The target is a DUF2019 domain-containing protein from Eubacteriales.

Target sequence: MEQVQRLIEEFITACMRLQESEEAGDYKTTNLQYDKLKKIRANLRTIGKHAFEEIIPLISNENIYVRYNAAFSIIPIEPEKARNTLNEIANSRGIIAFTSKMTLQEWDNGNLKFD

Starting nanobody, numbered sequentially along the chain like the target: QVQLVESGGGLVQAGDSLRLSCAASGRTFSSYVMGWFRQALGKEREFVAVISTTGSITYYTDSVKGRFTISRDNAKNTVYLQMNSLKPEDTAVYYCARDDLNSPYNFTFDGNYTYWGQGTQVTVSS

Predicted starting complex, target first:
Amino acid sequence: MEQVQRLIEEFITACMRLQESEEAGDYKTTNLQYDKLKKIRANLRTIGKHAFEEIIPLISNENIYVRYNAAFSIIPIEPEKARNTLNEIANSRGIIAFTSKMTLQEWDNGNLKFD
Amino acid sequence: QVQLVESGGGLVQAGDSLRLSCAASGRTFSSYVMGWFRQALGKEREFVAVISTTGSITYYTDSVKGRFTISRDNAKNTVYLQMNSLKPEDTAVYYCARDDLNSPYNFTFDGNYTYWGQGTQVTVSS
Repeated sequence: MEQVQRLIEEFITACMRLQESEEAGDYKTTNLQYDKLKKIRANLRTIGKHAFEEIIPLISNENIYVRYNAAFSIIPIEPEKARNTLNEIANSRGIIAFTSKMTLQEWDNGNLKFD
Repeated sequence: QVQLVESGGGLVQAGDSLRLSCAASGRTFSSYVMGWFRQALGKEREFVAVISTTGSITYYTDSVKGRFTISRDNAKNTVYLQMNSLKPEDTAVYYCARDDLNSPYNFTFDGNYTYWGQGTQVTVSS
């Protein structure tokens, strides 16, 4: 079983849990899932470029939280794809649409930081 | 050291309006996302509103949408919360907070905010 495939599955699972906790108003659990996503990105970077690039296809996932987090993660390597995906999410509803709008504005302002 | 000082709290009747102010010390106020949180007695601190660095994007918790307006004046290093049609349920200590943009998601979670004011009490009688 490939370690990269396991990390991508964990990424998807964390995003789905993030959606559940955020829609329930459980912001402590929501923050823990964002921290988990940071760890998954770091692990993929440690393996190499090819491993991190396996996030790119997730911008087409059925789940909007998977799409948002994938788009955010790939900004440094696929900025045009990331921007298009974030714009589509920003035109949706709920807190994830607001989050996407904020991400785009802070990116355009040069304030966005990447780990 | 950054300091945030809330003012404008008080005792009001249901249906009244109140405007909270939060004065920030230091330079570069315009570089930070600002939020308002509140904590009622015996409850966890909860998100109220957030405003982008430029003021152009805002978000509100559902219970205050249409009644509360967050705004900012970057020239005065001040963020405001205009509270209209106040209800007894709005009774709480109100805190302003500064998000340093190290975590651009989940602006509604108090754990993303680095600096906090001491709070101002708002009490709404029925």

Every structure and every effect of a sequence change described here is computed rather than measured.

The first trial makes the binder substitutions V50→Y + T53→F + T108→V. In CDR2, V50 rests against target F98 and T53 grazes target E106 and N109, while T108 in CDR3 meets target Y27 and I95. Under these substitutions, predicted affinity falls sharply. No reliable pose emerges, so crowding by the two new rings is only a guess. The starting sequence remains the working design.

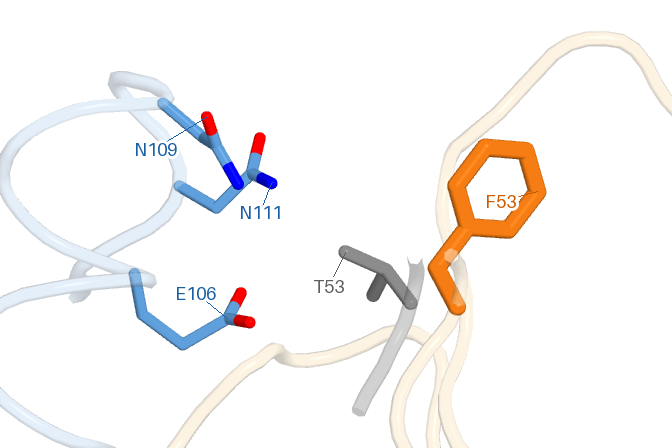
T53→F near target E106, N109 and N111, with the old side chain gray, the new one orange and target residues blue. Each close-up shows one of several predicted models, with close polar atoms joined by dashes; the text follows the consensus of the predictions, so the two can differ.

Trial 2 is I57→R, replacing a CDR2 side chain that lies against target F98, K101, M102 and Q105. The short version is a prediction of weaker binding. Arginine hydrogen-bonds to target Q105 but gives up F98 and M102. Losing that hydrophobic contact while placing a positive charge beside target K101 may explain the decline, and I57 stays.

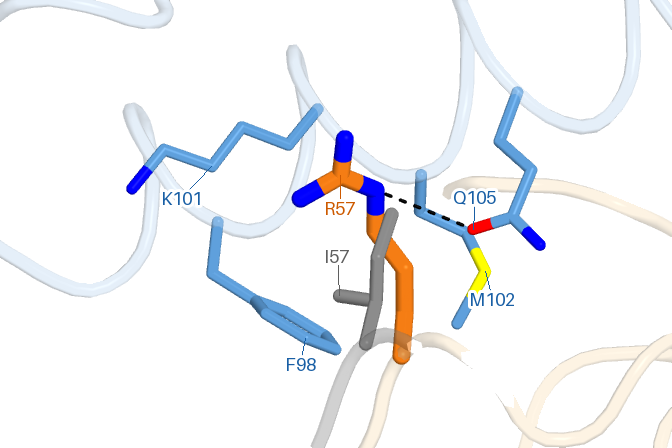
I57→R among target F98, K101, M102 and Q105.

Trial 3, Y105→F, removes the hydroxyl from a CDR3 ring that leans on target Y34. Given this change, binding is expected to be essentially unaltered. Phenylalanine keeps target Y34 and adds F72 and T99, while binder P104 loses F72. The hydroxyl seems dispensable in this setting, but without a gain the working design keeps tyrosine.

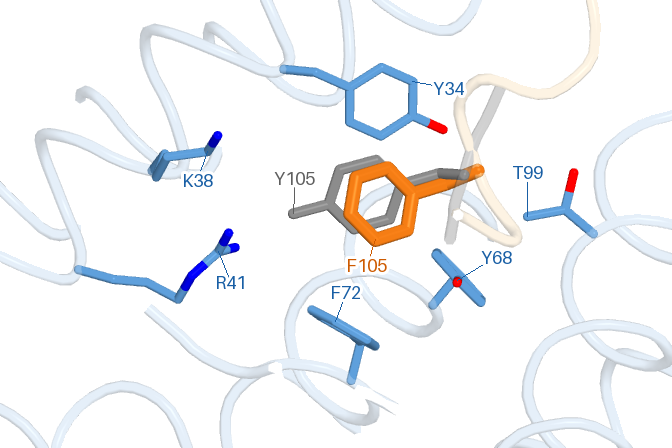
Y105→F with target Y34, K38, F72 and T99.

Trial 4 pairs N106→I + F109→D in CDR3. Binder N106 touches target Y34, and binder F109 spans target Y27, K28 and N31. This variant has lower predicted affinity than the working design. Isoleucine still meets target Y34, but aspartate keeps only N31, now with a hydrogen bond. One polar bond may be a poor trade for a broad aromatic contact, though either substitution could be responsible. Neither is kept.

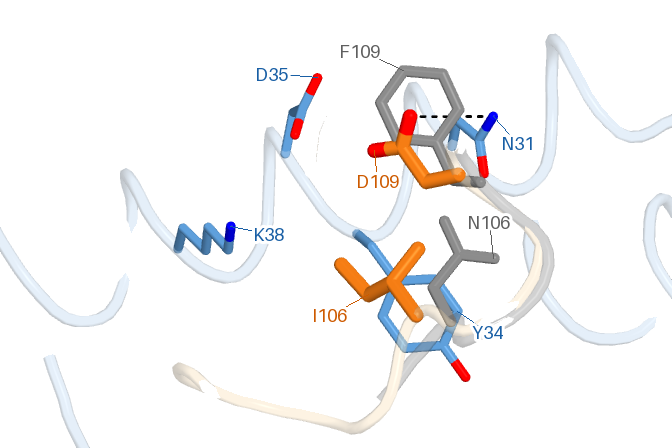
N106→I + F109→D near target N31, Y34, D35 and K38, with the old binder laid onto the new pose.

Trial 5 is Y59→L + N102→L. Binder Y59 in CDR2 covers target I95 and F98, whereas binder N102 in CDR3 only brushes target K113. The variant is predicted to bind more loosely than the working design. L59 retains both partners and L102 skims target N111, but binder V33 loses target M102 and binder S56 loses its hydrogen bond to target Q105. The cost may lie in these indirect changes, and both substitutions are dropped.

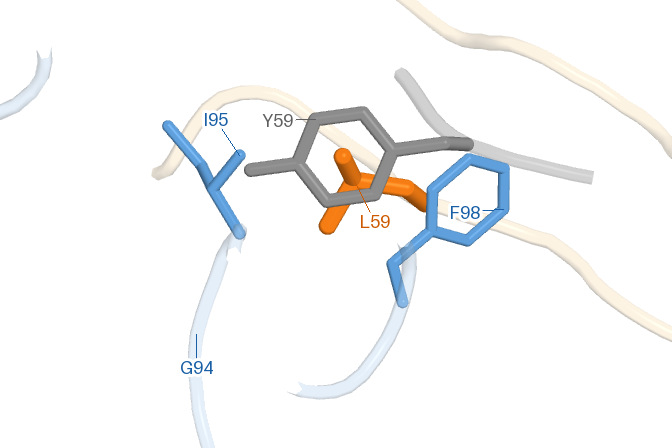
Y59→L beside target G94, I95 and F98.

Trial 6 tests V33→Y + N106→Q. V33 in CDR1 sits against target M102, and binder N106 against target Y34. Under this pair, predicted affinity hardly moves. Y33 hydrogen-bonds to target E106 and the backbone of M102, and Q106 to target N31, while binder S52 and P104 each lose a contact. Extra hydrogen bonds need not help, perhaps because polar groups must shed water to form them. The working design is unchanged.

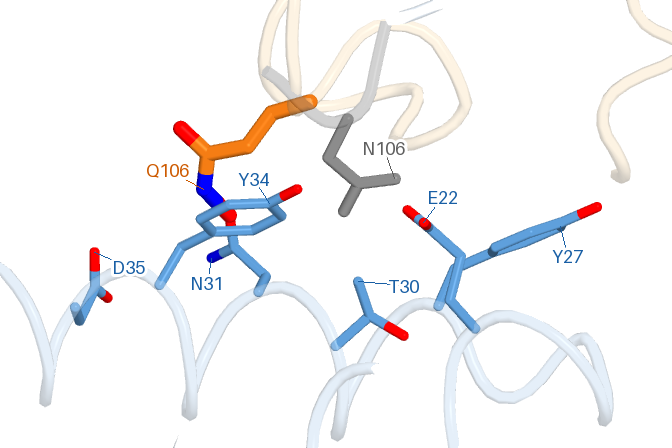
N106→Q near target Y27, T30, N31 and Y34.

Trial 7 combines S52→V + Y59→D + N102→Y. Binder S52 in CDR2 touches target M102 and hydrogen-bonds to Q105, Y59 covers target I95 and F98, and binder N102 grazes target K113. In short, predicted binding is much weaker. The complex cannot be placed with confidence. Removing a hydrogen-bonding hydroxyl and putting a charge against a hydrophobic patch are both plausible causes, and the set is discarded.

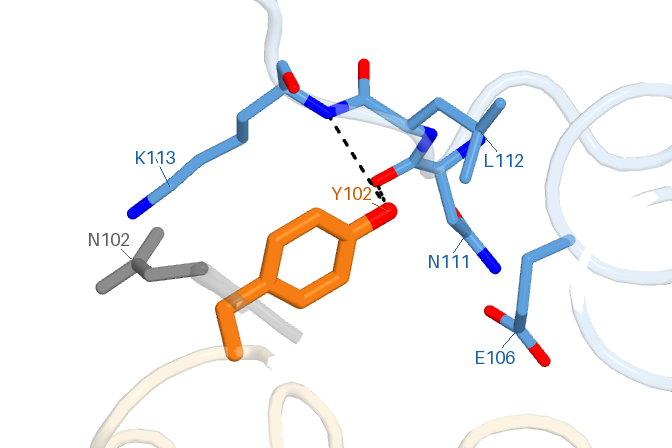
N102→Y near target E106, N111, L112 and K113.

Trial 8, F109→P, replaces the binder ring lying across target Y27, K28 and N31. With proline here, binding is expected to be diminished. There is no dependable pose to inspect, but proline both removes the aromatic surface and restricts the backbone, and either could unsettle CDR3. Phenylalanine stays.

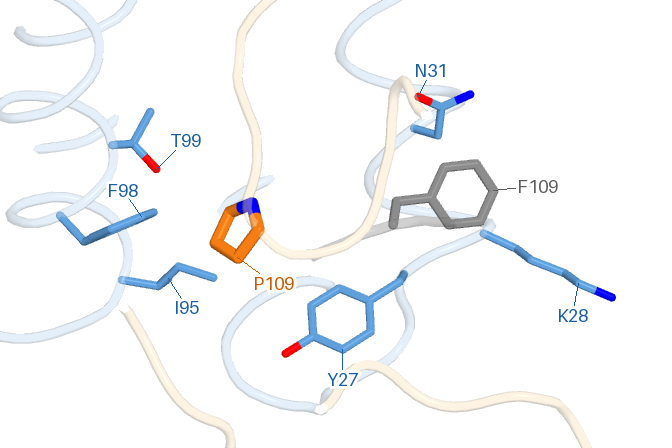
F109→P laid onto the earlier design's pose, near target Y27, K28 and N31.

Trial 9 is F107→A, at a CDR3 residue nestled against target F98 and M102. The variant's predicted affinity is lower than the working design's. Alanine scarcely reaches target F98 and loses M102. The ring probably contributes by burying these two hydrophobic side chains, and it is retained.

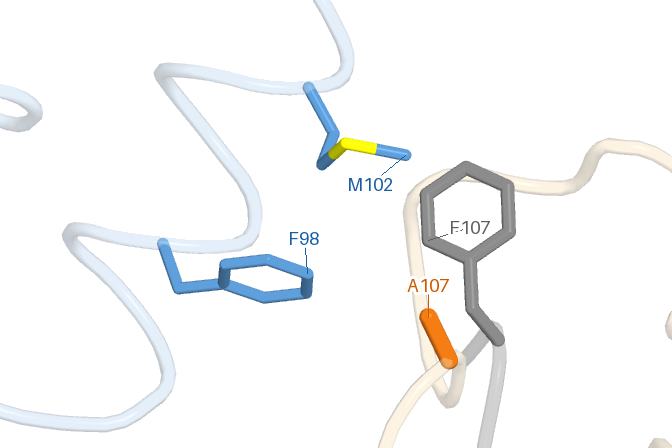
F107→A facing target F98 and M102.

Trial 10 makes T54→R in CDR2, where threonine has only a glancing contact with target Q105. This is predicted to loosen binding. Arginine merely skims target Q105 and N109, so the contacts do not explain the decline. T54 stays.

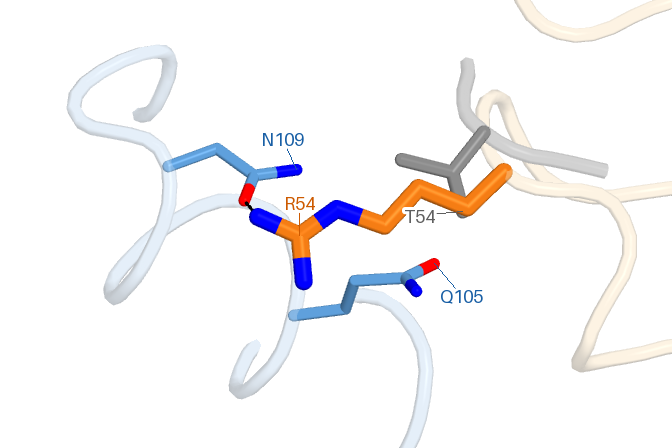
T54→R near target Q105 and N109.

Trial 11 changes two CDR3 neighbors, S103→R + P104→L. Binder S103 grazes target K38, and P104 rests on target F72 and L112. Under this pair, predicted affinity rises. R103 only brushes target N31, while L104 settles against target M102 and T103, and binder F109 loses target N31. Leucine's new seat or a loop freed from proline could account for the gain, though arginine's share is unresolved. Both substitutions enter the working design.

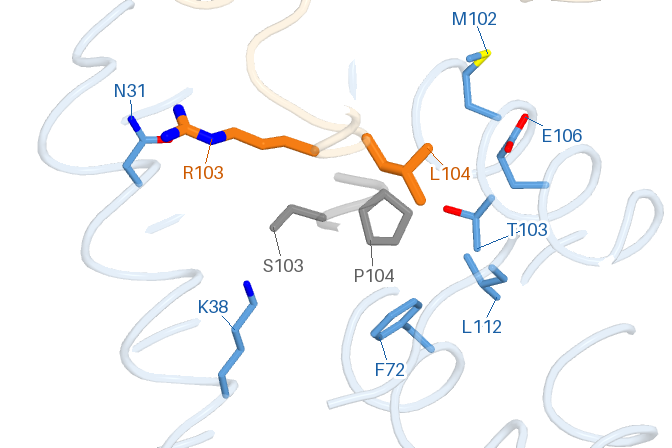
S103→R + P104→L with target N31, K38, F72, M102, T103 and L112.

Trial 12 is T108→W. In the updated working design, binder T108 makes only faint contact with target Y27. The short version is that binding is predicted to be stronger. Tryptophan reaches target Y27, I95 and F98, binder F109 picks up target K28, and binder N112 gains a hydrogen bond to target N31. The large ring appears to cover hydrophobic surface that threonine left open, and it is carried forward.

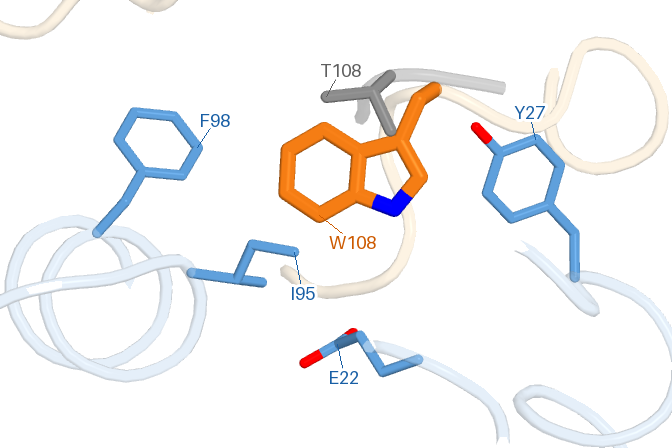
T108→W among target E22, Y27, I95 and F98.

Trial 13 makes T53→S + I57→D + W108→R. Binder T53 now touches and hydrogen-bonds to target E106, I57 lies against target F98, K101, M102 and Q105, and W108 covers target Y27, I95 and F98. Given these three changes, binding is expected to be greatly improved.

S53 keeps the bond to target E106. D57 stays against target F98 and K101 and hydrogen-bonds to Q105, and its negative charge may suit the lysine better than arginine did in trial 2. R108 retains target Y27 and I95 and bonds to the backbone of E22, suggesting that a long side chain with a polar tip can serve in place of a ring. Elsewhere, binder Y105 gains a hydrogen bond to target K38. No substitution can be credited alone, and all three join the working design.

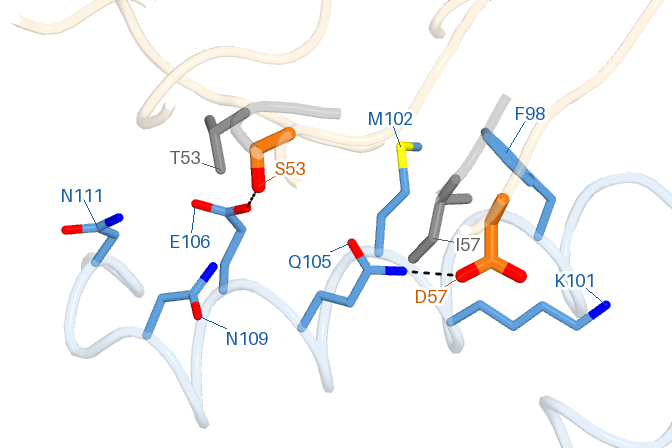
T53→S + I57→D with target F98, K101, M102, Q105 and E106.

Trial 14 is S53→D + L104→M + F109→H. Binder S53 hydrogen-bonds to target E106, L104 touches target M102, T103 and E106, and F109 meets target Y27 and N31. The variant's predicted affinity is far below the working design's. Methionine keeps leucine's partners and adds others, but D53 puts a negative charge near target E106 and H109 finds no stable contact. Hydrogen bonds to target K38 and N31 also disappear. Repulsion and the lost phenylalanine contacts are the likeliest causes, and nothing is kept.

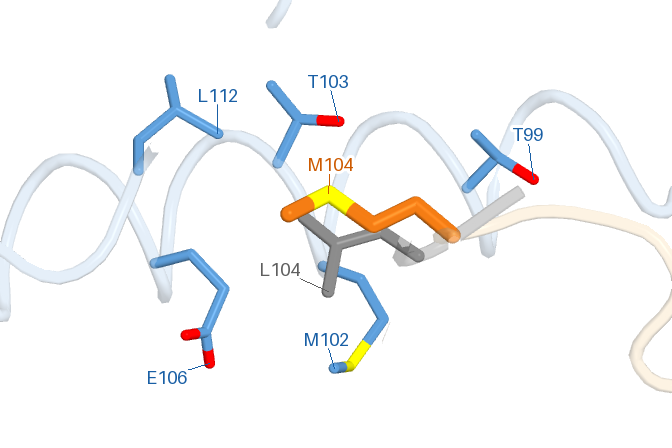
L104→M among target T99, M102, T103, E106 and L112.

Trial 15 tests L104→P + N106→P. L104 sits on target M102, T103 and E106, while binder N106 now touches target Y27 and T30 and hydrogen-bonds to N31 and the Y27 backbone. This variant is expected to bind much more loosely. The pose shifts, P104 holds only target T103, and P106 meets target T30 and Y34 without either hydrogen bond. Binder F107 also loses target M102. Two closely spaced prolines may force CDR3 out of its fit, so both are rejected.

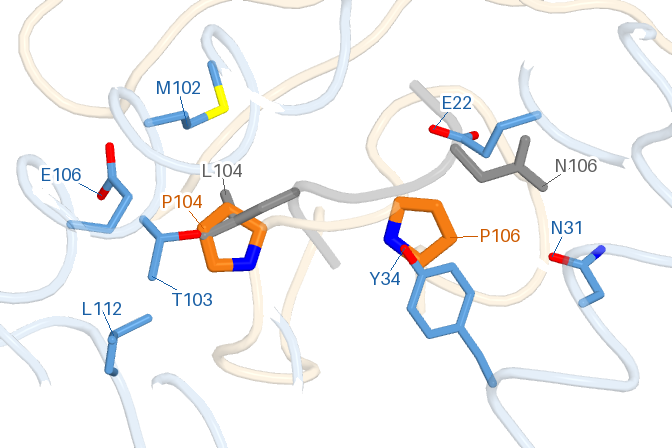
L104→P + N106→P near target N31, Y34, M102, T103 and E106.

Trial 16 makes F109→N alone, at the binder ring touching target Y27 and N31. Under this substitution, predicted affinity drops steeply. Asparagine keeps only target Y27, and binder R103 ends up near the like charge of target K38. Together with the aspartate, proline and histidine variants, this suggests that the position needs a sizable hydrophobic ring. F109 stays.

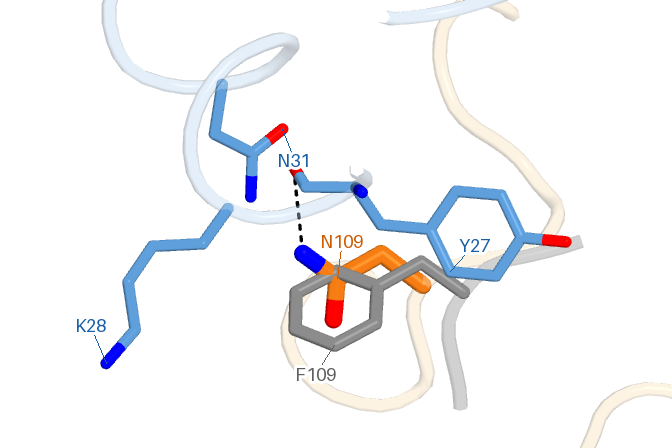
F109→N beside target Y27, K28 and N31.

Trial 17 is L104→T, again at the binder residue against target M102, T103 and E106. In brief, predicted binding is about the same. Threonine keeps all three partners and hydrogen-bonds to target T103, while binder S52 and D57 lose their bonds to target Q105. Gains and losses may cancel, and the working design keeps leucine.

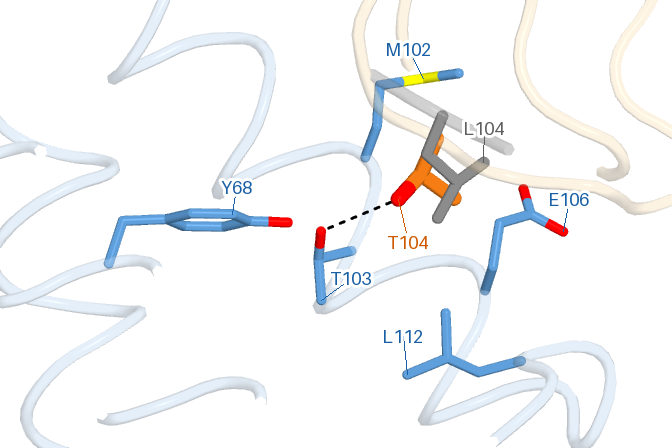
L104→T with target M102, T103 and E106.

The best design is that of trial 13, which differs from the start by T53→S + I57→D + S103→R + P104→L + T108→R. It has a confidently modelled interface and is predicted to bind far better than the starting nanobody.

Final sequence: QVQLVESGGGLVQAGDSLRLSCAASGRTFSSYVMGWFRQALGKEREFVAVISSTGSDTYYTDSVKGRFTISRDNAKNTVYLQMNSLKPEDTAVYYCARDDLNRLYNFRFDGNYTYWGQGTQVTVSS

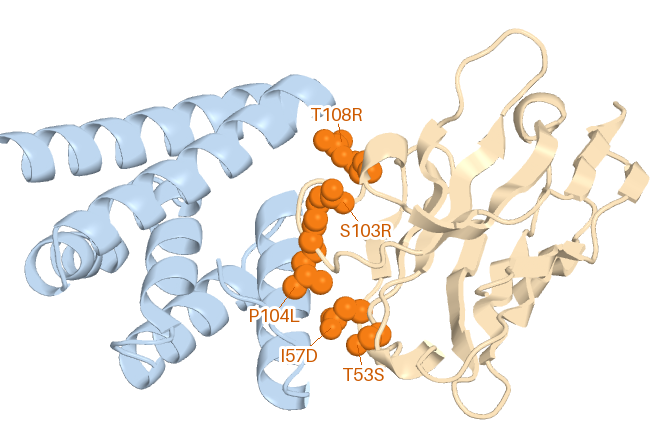
The final complex, with the target pale blue, the binder pale orange and side chains that differ from the start as orange spheres.

For this target, the predictions favor hydrophobic cover over I95, F98 and M102, supplied by binder F107 along with V33, V50 and Y59. They also favor phenylalanine at binder 109 against target Y27 and N31. Binder 108 does well with a long side chain reaching target Y27 and I95, and binder 104 accepts leucine or threonine against target M102 and T103.

Around this core, the favored design uses small polar side chains. Binder S52, T54, S56 and D57 bond to target Q105, binder S53 and N102 to target E106, and binder N106 and N112 to target N31. The predictions argue against shrinking binder F107, making 109 polar, or placing arginine at 54 or 57. Less certainly, since they were tested in combinations, they disfavor a negative charge beside target E106 and paired prolines at binder 104 and 106.